A single glutamate stood out on the helical surface of this target, with an arginine right beside it and the nanobody's loops gathered around its charged side chain. The target was a DUF4404 family protein from Fuerstiella marisgermanici, possibly just one domain of it. Nothing here was measured in a lab: both the structures and the outcomes came from computation.

The target sequence: MPREELRNTLASLHETLSGTDDVDPETRELLKSVTSDIERILADEESATEVGDSLTERIEDSMRAFKVSHPIIGGLLQRLSDGLANMGI

The starting nanobody: QVQLVESGGGLVRTGGSLRLSCAASGSIFGLSVFKWYRQAPGLQREWIATIYSAGDVDYASSVEGRFTGSRENEETVYLYLNNLEPEDTAVYYCEVFGVLTDETYWGQGTQVTVSS

The predicted pose of the binder on its target:
Amino acid sequence: MPREELRNTLASLHETLSGTDDVDPETRELLKSVTSDIERILADEESATEVGDSLTERIEDSMRAFKVSHPIIGGLLQRLSDGLANMGI
Amino acid sequence: QVQLVESGGGLVRTGGSLRLSCAASGSIFGLSVFKWYRQAPGLQREWIATIYSAGDVDYASSVEGRFTGSRENEETVYLYLNNLEPEDTAVYYCEVFGVLTDETYWGQGTQVTVSS
């Protein structure tokens, strides 16, 4: 189920970030904005159609920032990207 | 199990202000999304605001600019009601959605009455 996978991946990212101290403030704000947009999609109102094209770009930018330094976070971001694509986003 | 307690309702004159609170008892682990609704007698329940886990807020157009939602922590949110009009008279309800559990909980509501 794409929705359940997206929800579980977001919860895993949140937990992992809570245990990670070396993420700079700008990157944390980027991830908070991604989290809020995914929560809008999960709320299942008009929000899936109102999430801009920038969500995918922000996820990809975050993945590049984390690919080497935090591979677990990078992997979770990749799963978010895949889940969104499976929902046609 | 999560229980929500709303408070802060009351009687206020037109143009007045109130602060509503919604506090979850019990642990909400992980991400949570709070929503505020209201229901006047004889009318359908109306969505007012959604407060996301990071603290950002979406508002219904009917209240934007007058009401402000905020988040204190994972378990407590507020709704500031400003420039109140008699048409704002309603029972105000809080709802929380636990992202990890996919479960929704409601409070009992708090009465707001705006007199002319």

That glutamate was the target's Glu39, numbering sequentially along each chain, with no antibody scheme. At the start, the binder's Val33, Tyr52 and Ser53 all touched it, while CDR3 lay against the target's Arg7 and Ala11. Each step was compared with the baseline, the best design up to that point.

## Step 1: Position 31

The mutation L31Y was predicted to destabilize the complex. The binder's Leu31, in CDR1, had rested against the target's Leu10 and His14. With tyrosine there, no reliable binding arrangement emerged. Perhaps the larger, more rigid ring did not fit, but the starting design stayed the baseline either way.

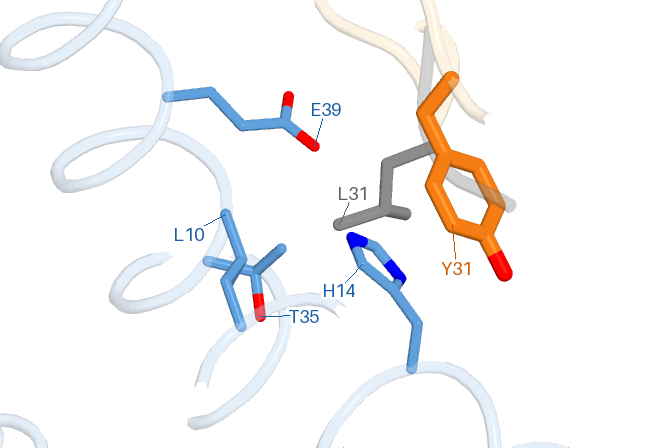
L31Y near the target's Leu10, His14 and Glu39, with the old side chain gray, the new one orange and target residues blue. These views use one predicted model apiece and draw its polar contacts as dashes; only those that persist from model to model count as bonds in the text.

## Step 2: Position 52

Y52N made a far poorer predicted binder. In CDR2, the binder's Tyr52 had lain against the target's Glu39 and Arg40, and the variant could not be placed with confidence. An aromatic ring can cover the carbon stems of such long, charged residues, which a short, polar asparagine probably could not do.

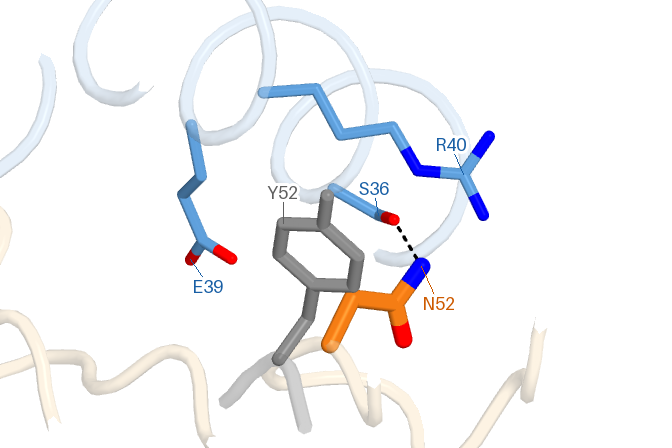
Y52N beside the target's Ser36, Glu39 and Arg40.

## Step 3: Position 53

S53T was predicted to be helpful and entered the baseline. The binder's Ser53, also in CDR2, had hydrogen-bonded to the target's Glu39 through backbone and side chain, and threonine did the same. The contacts therefore did not explain the gain. Threonine keeps the hydroxyl and adds a methyl branch, which may have steadied the loop.

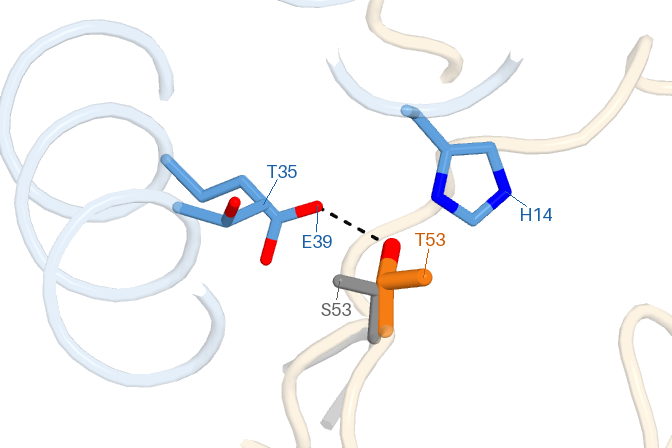
S53T with the target's His14, Thr35 and Glu39.

## Step 4: Positions 31 and 33

Together, L31G and V33T were predicted to bind far worse. In CDR1, the binder's Leu31 had by now been touching the target's Leu10, Ala11 and His14, and Val33 had leaned on Glu39. One mutation removed a side chain and the other made a nonpolar one polar. No dependable structure resulted, and the blame could not be divided.

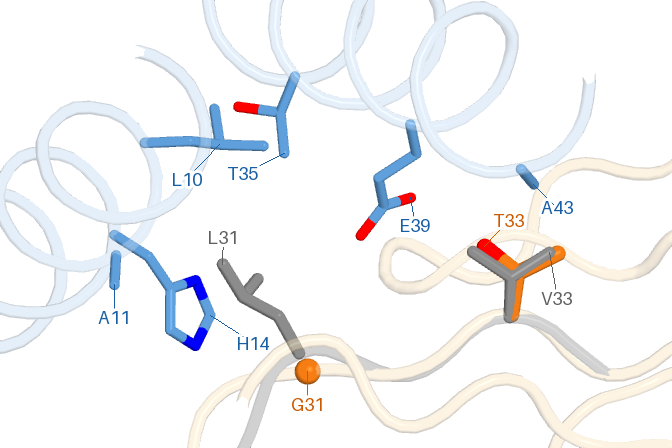
L31G and V33T laid onto the earlier design's pose, near the target's Leu10, His14 and Glu39.

## Step 5: Positions 33 and 97

The pair V33H and F97H was predicted to destabilize the complex severely. The binder's Val33 had met the target's Glu39, while Phe97 in CDR3 had covered Leu42 and Ala43. The variant's placement was uncertain. Putting polar rings in place of hydrophobic side chains plausibly spoiled that packing, though either could have been responsible.

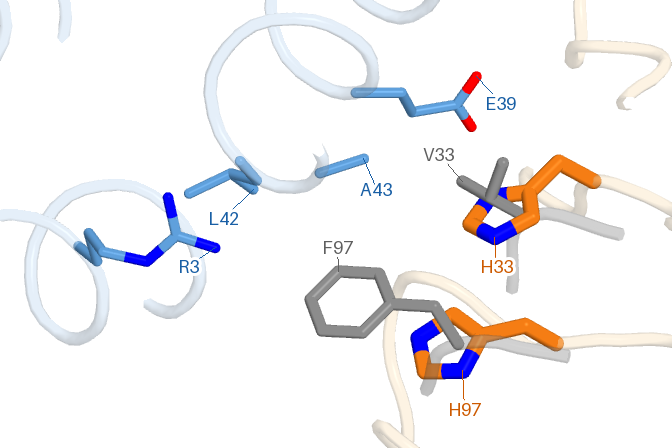
V33H and F97H facing the target's Glu39, Leu42 and Ala43.

## Step 6: Positions 35 and 56

K35N with D56G was predicted to be very harmful. The binder's Lys35 had only grazed the target's Ala43, whereas Asp56 in CDR2 had formed a hydrogen bond with Ser36 and a salt bridge with Arg40. Glycine could offer neither side-chain interaction, but with paired mutations and no trustworthy model of the complex, the cause remained open.

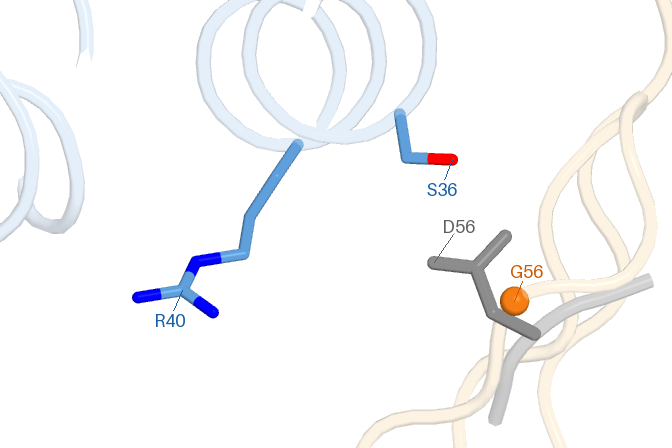
D56G next to the target's Ser36 and Arg40.

## Step 7: Position 31

With L31S alone, the nanobody was predicted to bind much worse. Leucine's packing against the target's Leu10, Ala11 and His14 gave way to an interface that could not be modelled confidently. A small hydroxyl group seemed a poor substitute against this partly nonpolar patch.

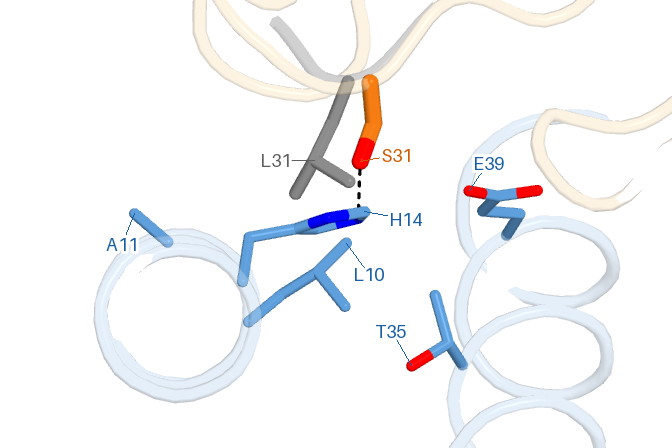
L31S near the target's Leu10, Ala11 and His14.

## Step 8: Position 52

Y52F gave a better predicted binder and became the baseline. The binder's Tyr52 had been hydrogen-bonding to the target's Arg40 as well as packing. Phenylalanine gave up that bond, stayed against Glu39 and Arg40, and added Ser36. Elsewhere, the binder's Lys35 gained a salt bridge, and Thr50 a hydrogen bond, with the target's Glu45. Set beside the asparagine result, this suggested that the ring mattered and the hydroxyl was dispensable.

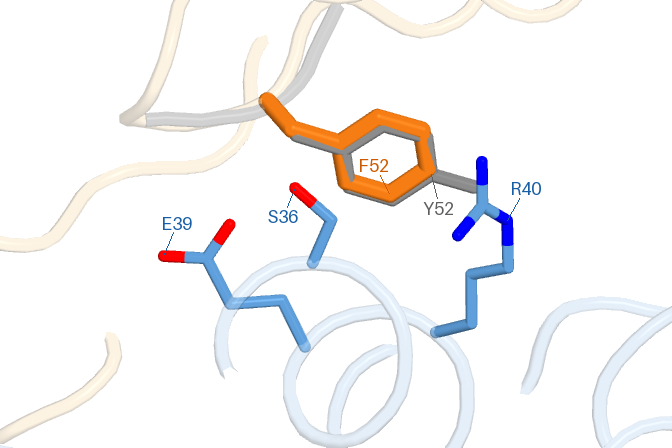
Y52F against the target's Ser36, Glu39 and Arg40.

## Step 9: Position 33

On its own, V33H was predicted to be strongly destabilizing. The binder's Val33 had packed against the target's Glu39, and with histidine no convincing arrangement was found. Histidine might look like a natural partner for a carboxylate, but the space here apparently suited something compact and nonpolar.

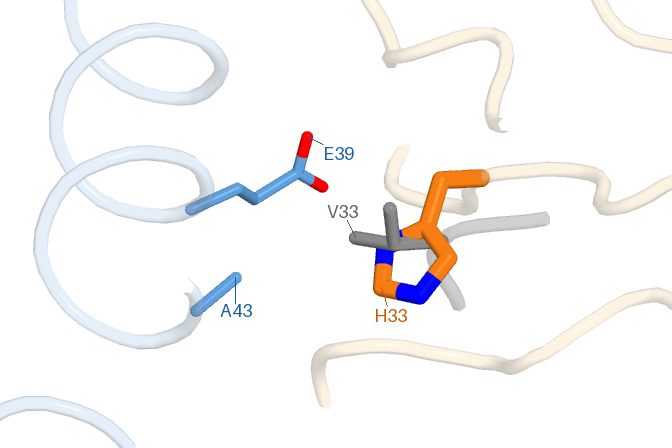
V33H beside the target's Glu39 and Ala43.

## Step 10: Positions 31 and 97

L31G combined with F97W was predicted to stabilize the complex, and both were carried forward. The binder's Gly31 gave up leucine's packing and merely brushed the target's His14. Trp97 kept the target's Leu42 and traded Ala43 for Arg7, a good chemical partner for a broad indole ring.

The surroundings shifted too. The backbone of the binder's Gly30 hydrogen-bonded to the target's Glu15, and Thr53 reached His14, while the binder's Asp56 lost its salt bridge with Arg40. Glycine may have let CDR1 settle differently, but neither mutation was tested alone. L31G had now appeared in both a loss and a gain, so its company evidently mattered.

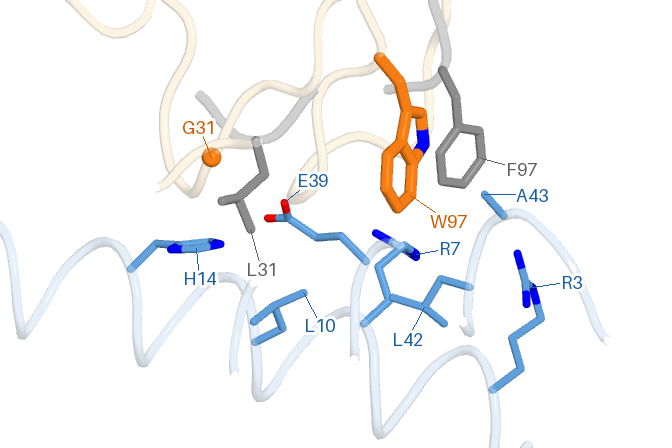
F97W and L31G among the target's Arg7, Leu10, His14 and Leu42.

## Step 11: Position 33

On this new baseline, V33H again made a far poorer predicted binder. Where the binder's valine had packed on the target's Glu39, histidine made only glancing contact with Glu39 and Ala43. The binder's Asp56 recovered its salt bridge with Arg40, but Trp97 lost the target's Arg7. The bulkier ring seemed to disturb the fit beyond its own position.

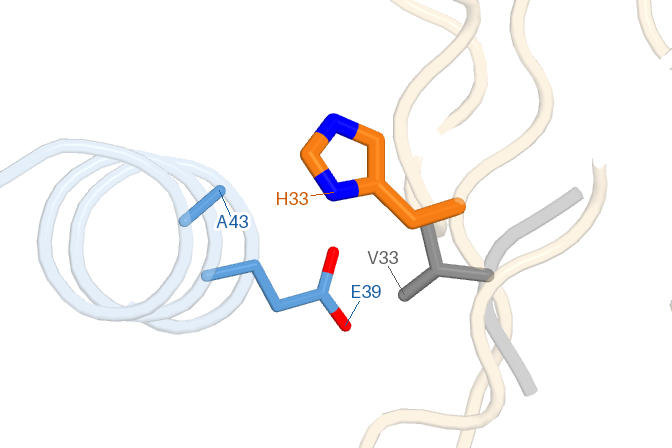
V33H with the target's Glu39 and Ala43.

## Step 12: Positions 56 and 98

The design carrying D56I and G98L was predicted to bind better and took over as the baseline. The binder's Ile56 exchanged aspartate's hydrogen bond to the target's Ser36 for packing against Lys32 and Ser36, plausibly using lysine's long carbon stem. Position 98 in CDR3 had no consistent target contact before or after, although leucine could have shaped the loop, so the credit stayed with the pair. The binder's Phe29 also came to rest on the target's Glu15, and the framework's Glu74 drew near that same negative charge.

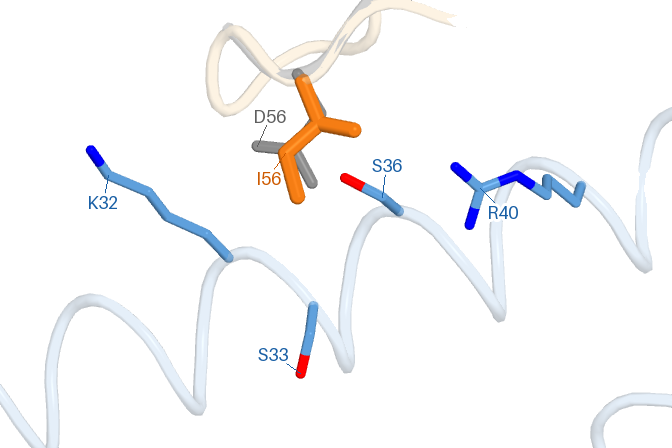
D56I by the target's Lys32, Ser36 and Arg40.

## Step 13: Positions 56 and 99

I56E together with V99Y was predicted to be highly harmful. The binder's Glu56 left the target's Lys32 but hydrogen-bonded to Ser36 and formed a salt bridge with Arg40. In CDR3, Tyr99 kept valine's contacts with the target's Arg7, Leu10 and Ala11 and added a hydrogen bond to Glu39.

Those looked like gains, yet the binder's Leu100 lost its backbone hydrogen bond to Arg7, and Phe29 came off Glu15. The new polar bonds may not have repaid those losses and the cost of shedding water.

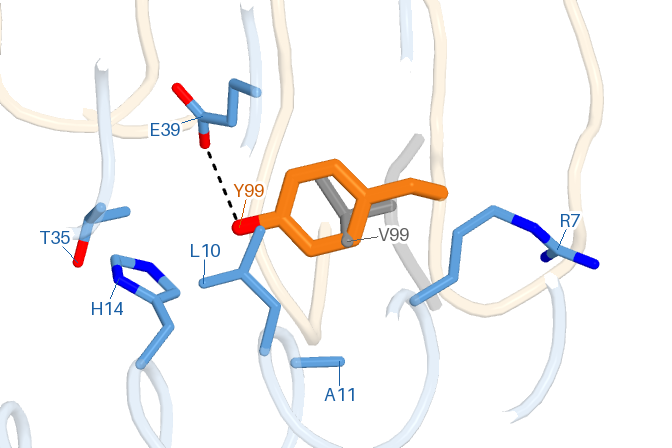
V99Y among the target's Arg7, Leu10, Ala11 and Glu39.

## Step 14: Position 31

G31S was predicted to bind worse than the baseline. The binder's glycine had just skimmed the target's His14, and serine added only faint contacts with Leu10, Ala11 and Glu39. Meanwhile, the binder's Phe29 and Gly30 both lost hold of the target's Glu15. This arrangement of CDR1 probably depended on glycine's small size or backbone freedom.

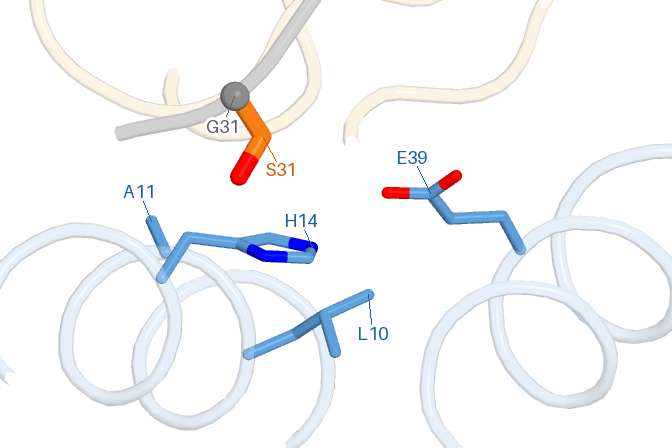
G31S near the target's Leu10, Ala11, His14 and Glu39.

## Step 15: Positions 58 and 102

D58F and D102Y, made together, were predicted to destabilize the complex greatly. The binder's Asp58 in CDR2 had formed a salt bridge with the target's Arg40, and Asp102 in CDR3 with Arg7. With neutral rings in their place, the complex could not be modelled reliably. Lost charge pairing was a likely cause, though the share of each was unknown.

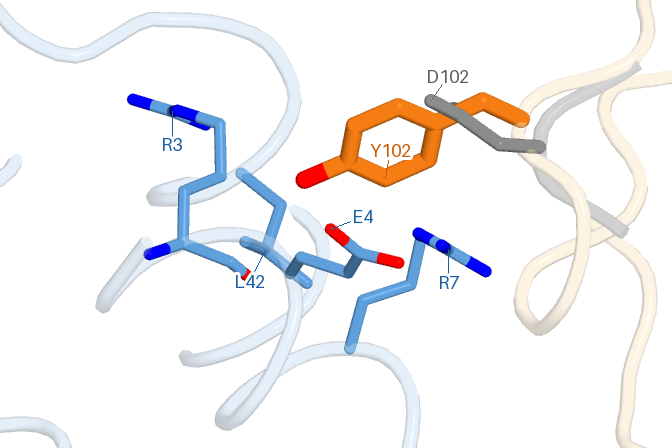
D102Y laid onto the earlier design's pose, near the target's Arg3, Glu4 and Arg7.

## Step 16: Position 101

T101W was predicted to be harmless but no real help, and it was not kept. The binder's Thr101, in CDR3, had scarcely reached the target's Arg7, and the same was true of tryptophan. Nearby, the binder's Trp97 gained contact with the target's Glu39 and Val99 lost Ala11. The extra bulk apparently found little to pack against.

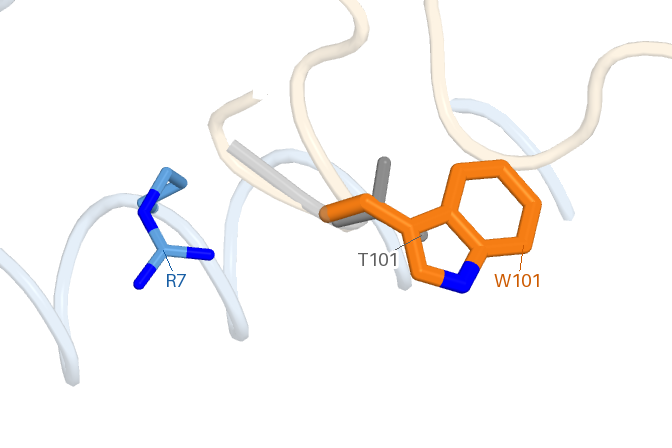
T101W near the target's Arg7.

## What the predictions favored

The best design came from step 12 and carried L31G, Y52F, S53T, D56I, F97W and G98L. It was a far better predicted binder than the start, with a confidently modelled interface.

Its sequence: QVQLVESGGGLVRTGGSLRLSCAASGSIFGGSVFKWYRQAPGLQREWIATIFTAGIVDYASSVEGRFTGSRENEETVYLYLNNLEPEDTAVYYCEVWLVLTDETYWGQGTQVTVSS

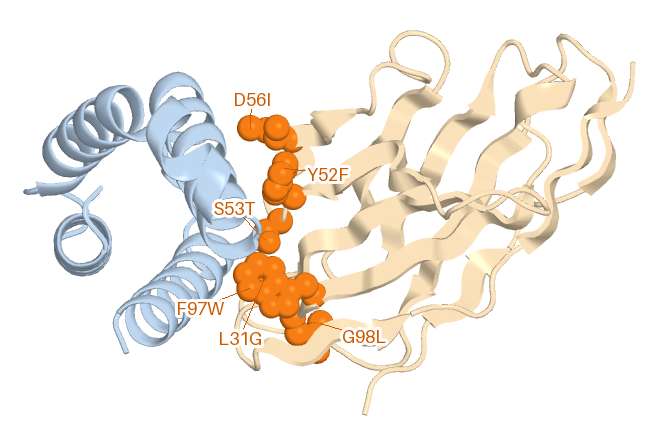
The whole final complex, with the target pale blue, the binder pale orange and the side chains that differ from the start as orange spheres.

Around the target's Glu39, the predictions favored a compact valine at binder position 33, a plain aromatic ring at 52 and threonine's hydrogen bonding at 53. On the target's Arg7 side, the favored design used tryptophan at 97, backbone hydrogen bonds from the nonpolar Val99 and Leu100, and aspartate at 102. Its Asp58 answered the target's Arg40, Ile56 lay along Lys32 and Ser36, and Gly31 accompanied CDR1's contact with Glu15. Positions 56, 58, 97, 98, 99 and 102 were only ever changed in pairs, so those preferences were less certain.

The predictions argued against histidine at binder position 33, asparagine at 52, serine or tyrosine at 31, and removing the aspartates at 58 and 102 together. For all its charges, this surface seemed to want close packing around a few well-placed polar contacts, and an extra salt bridge did not make up for a disturbed fit.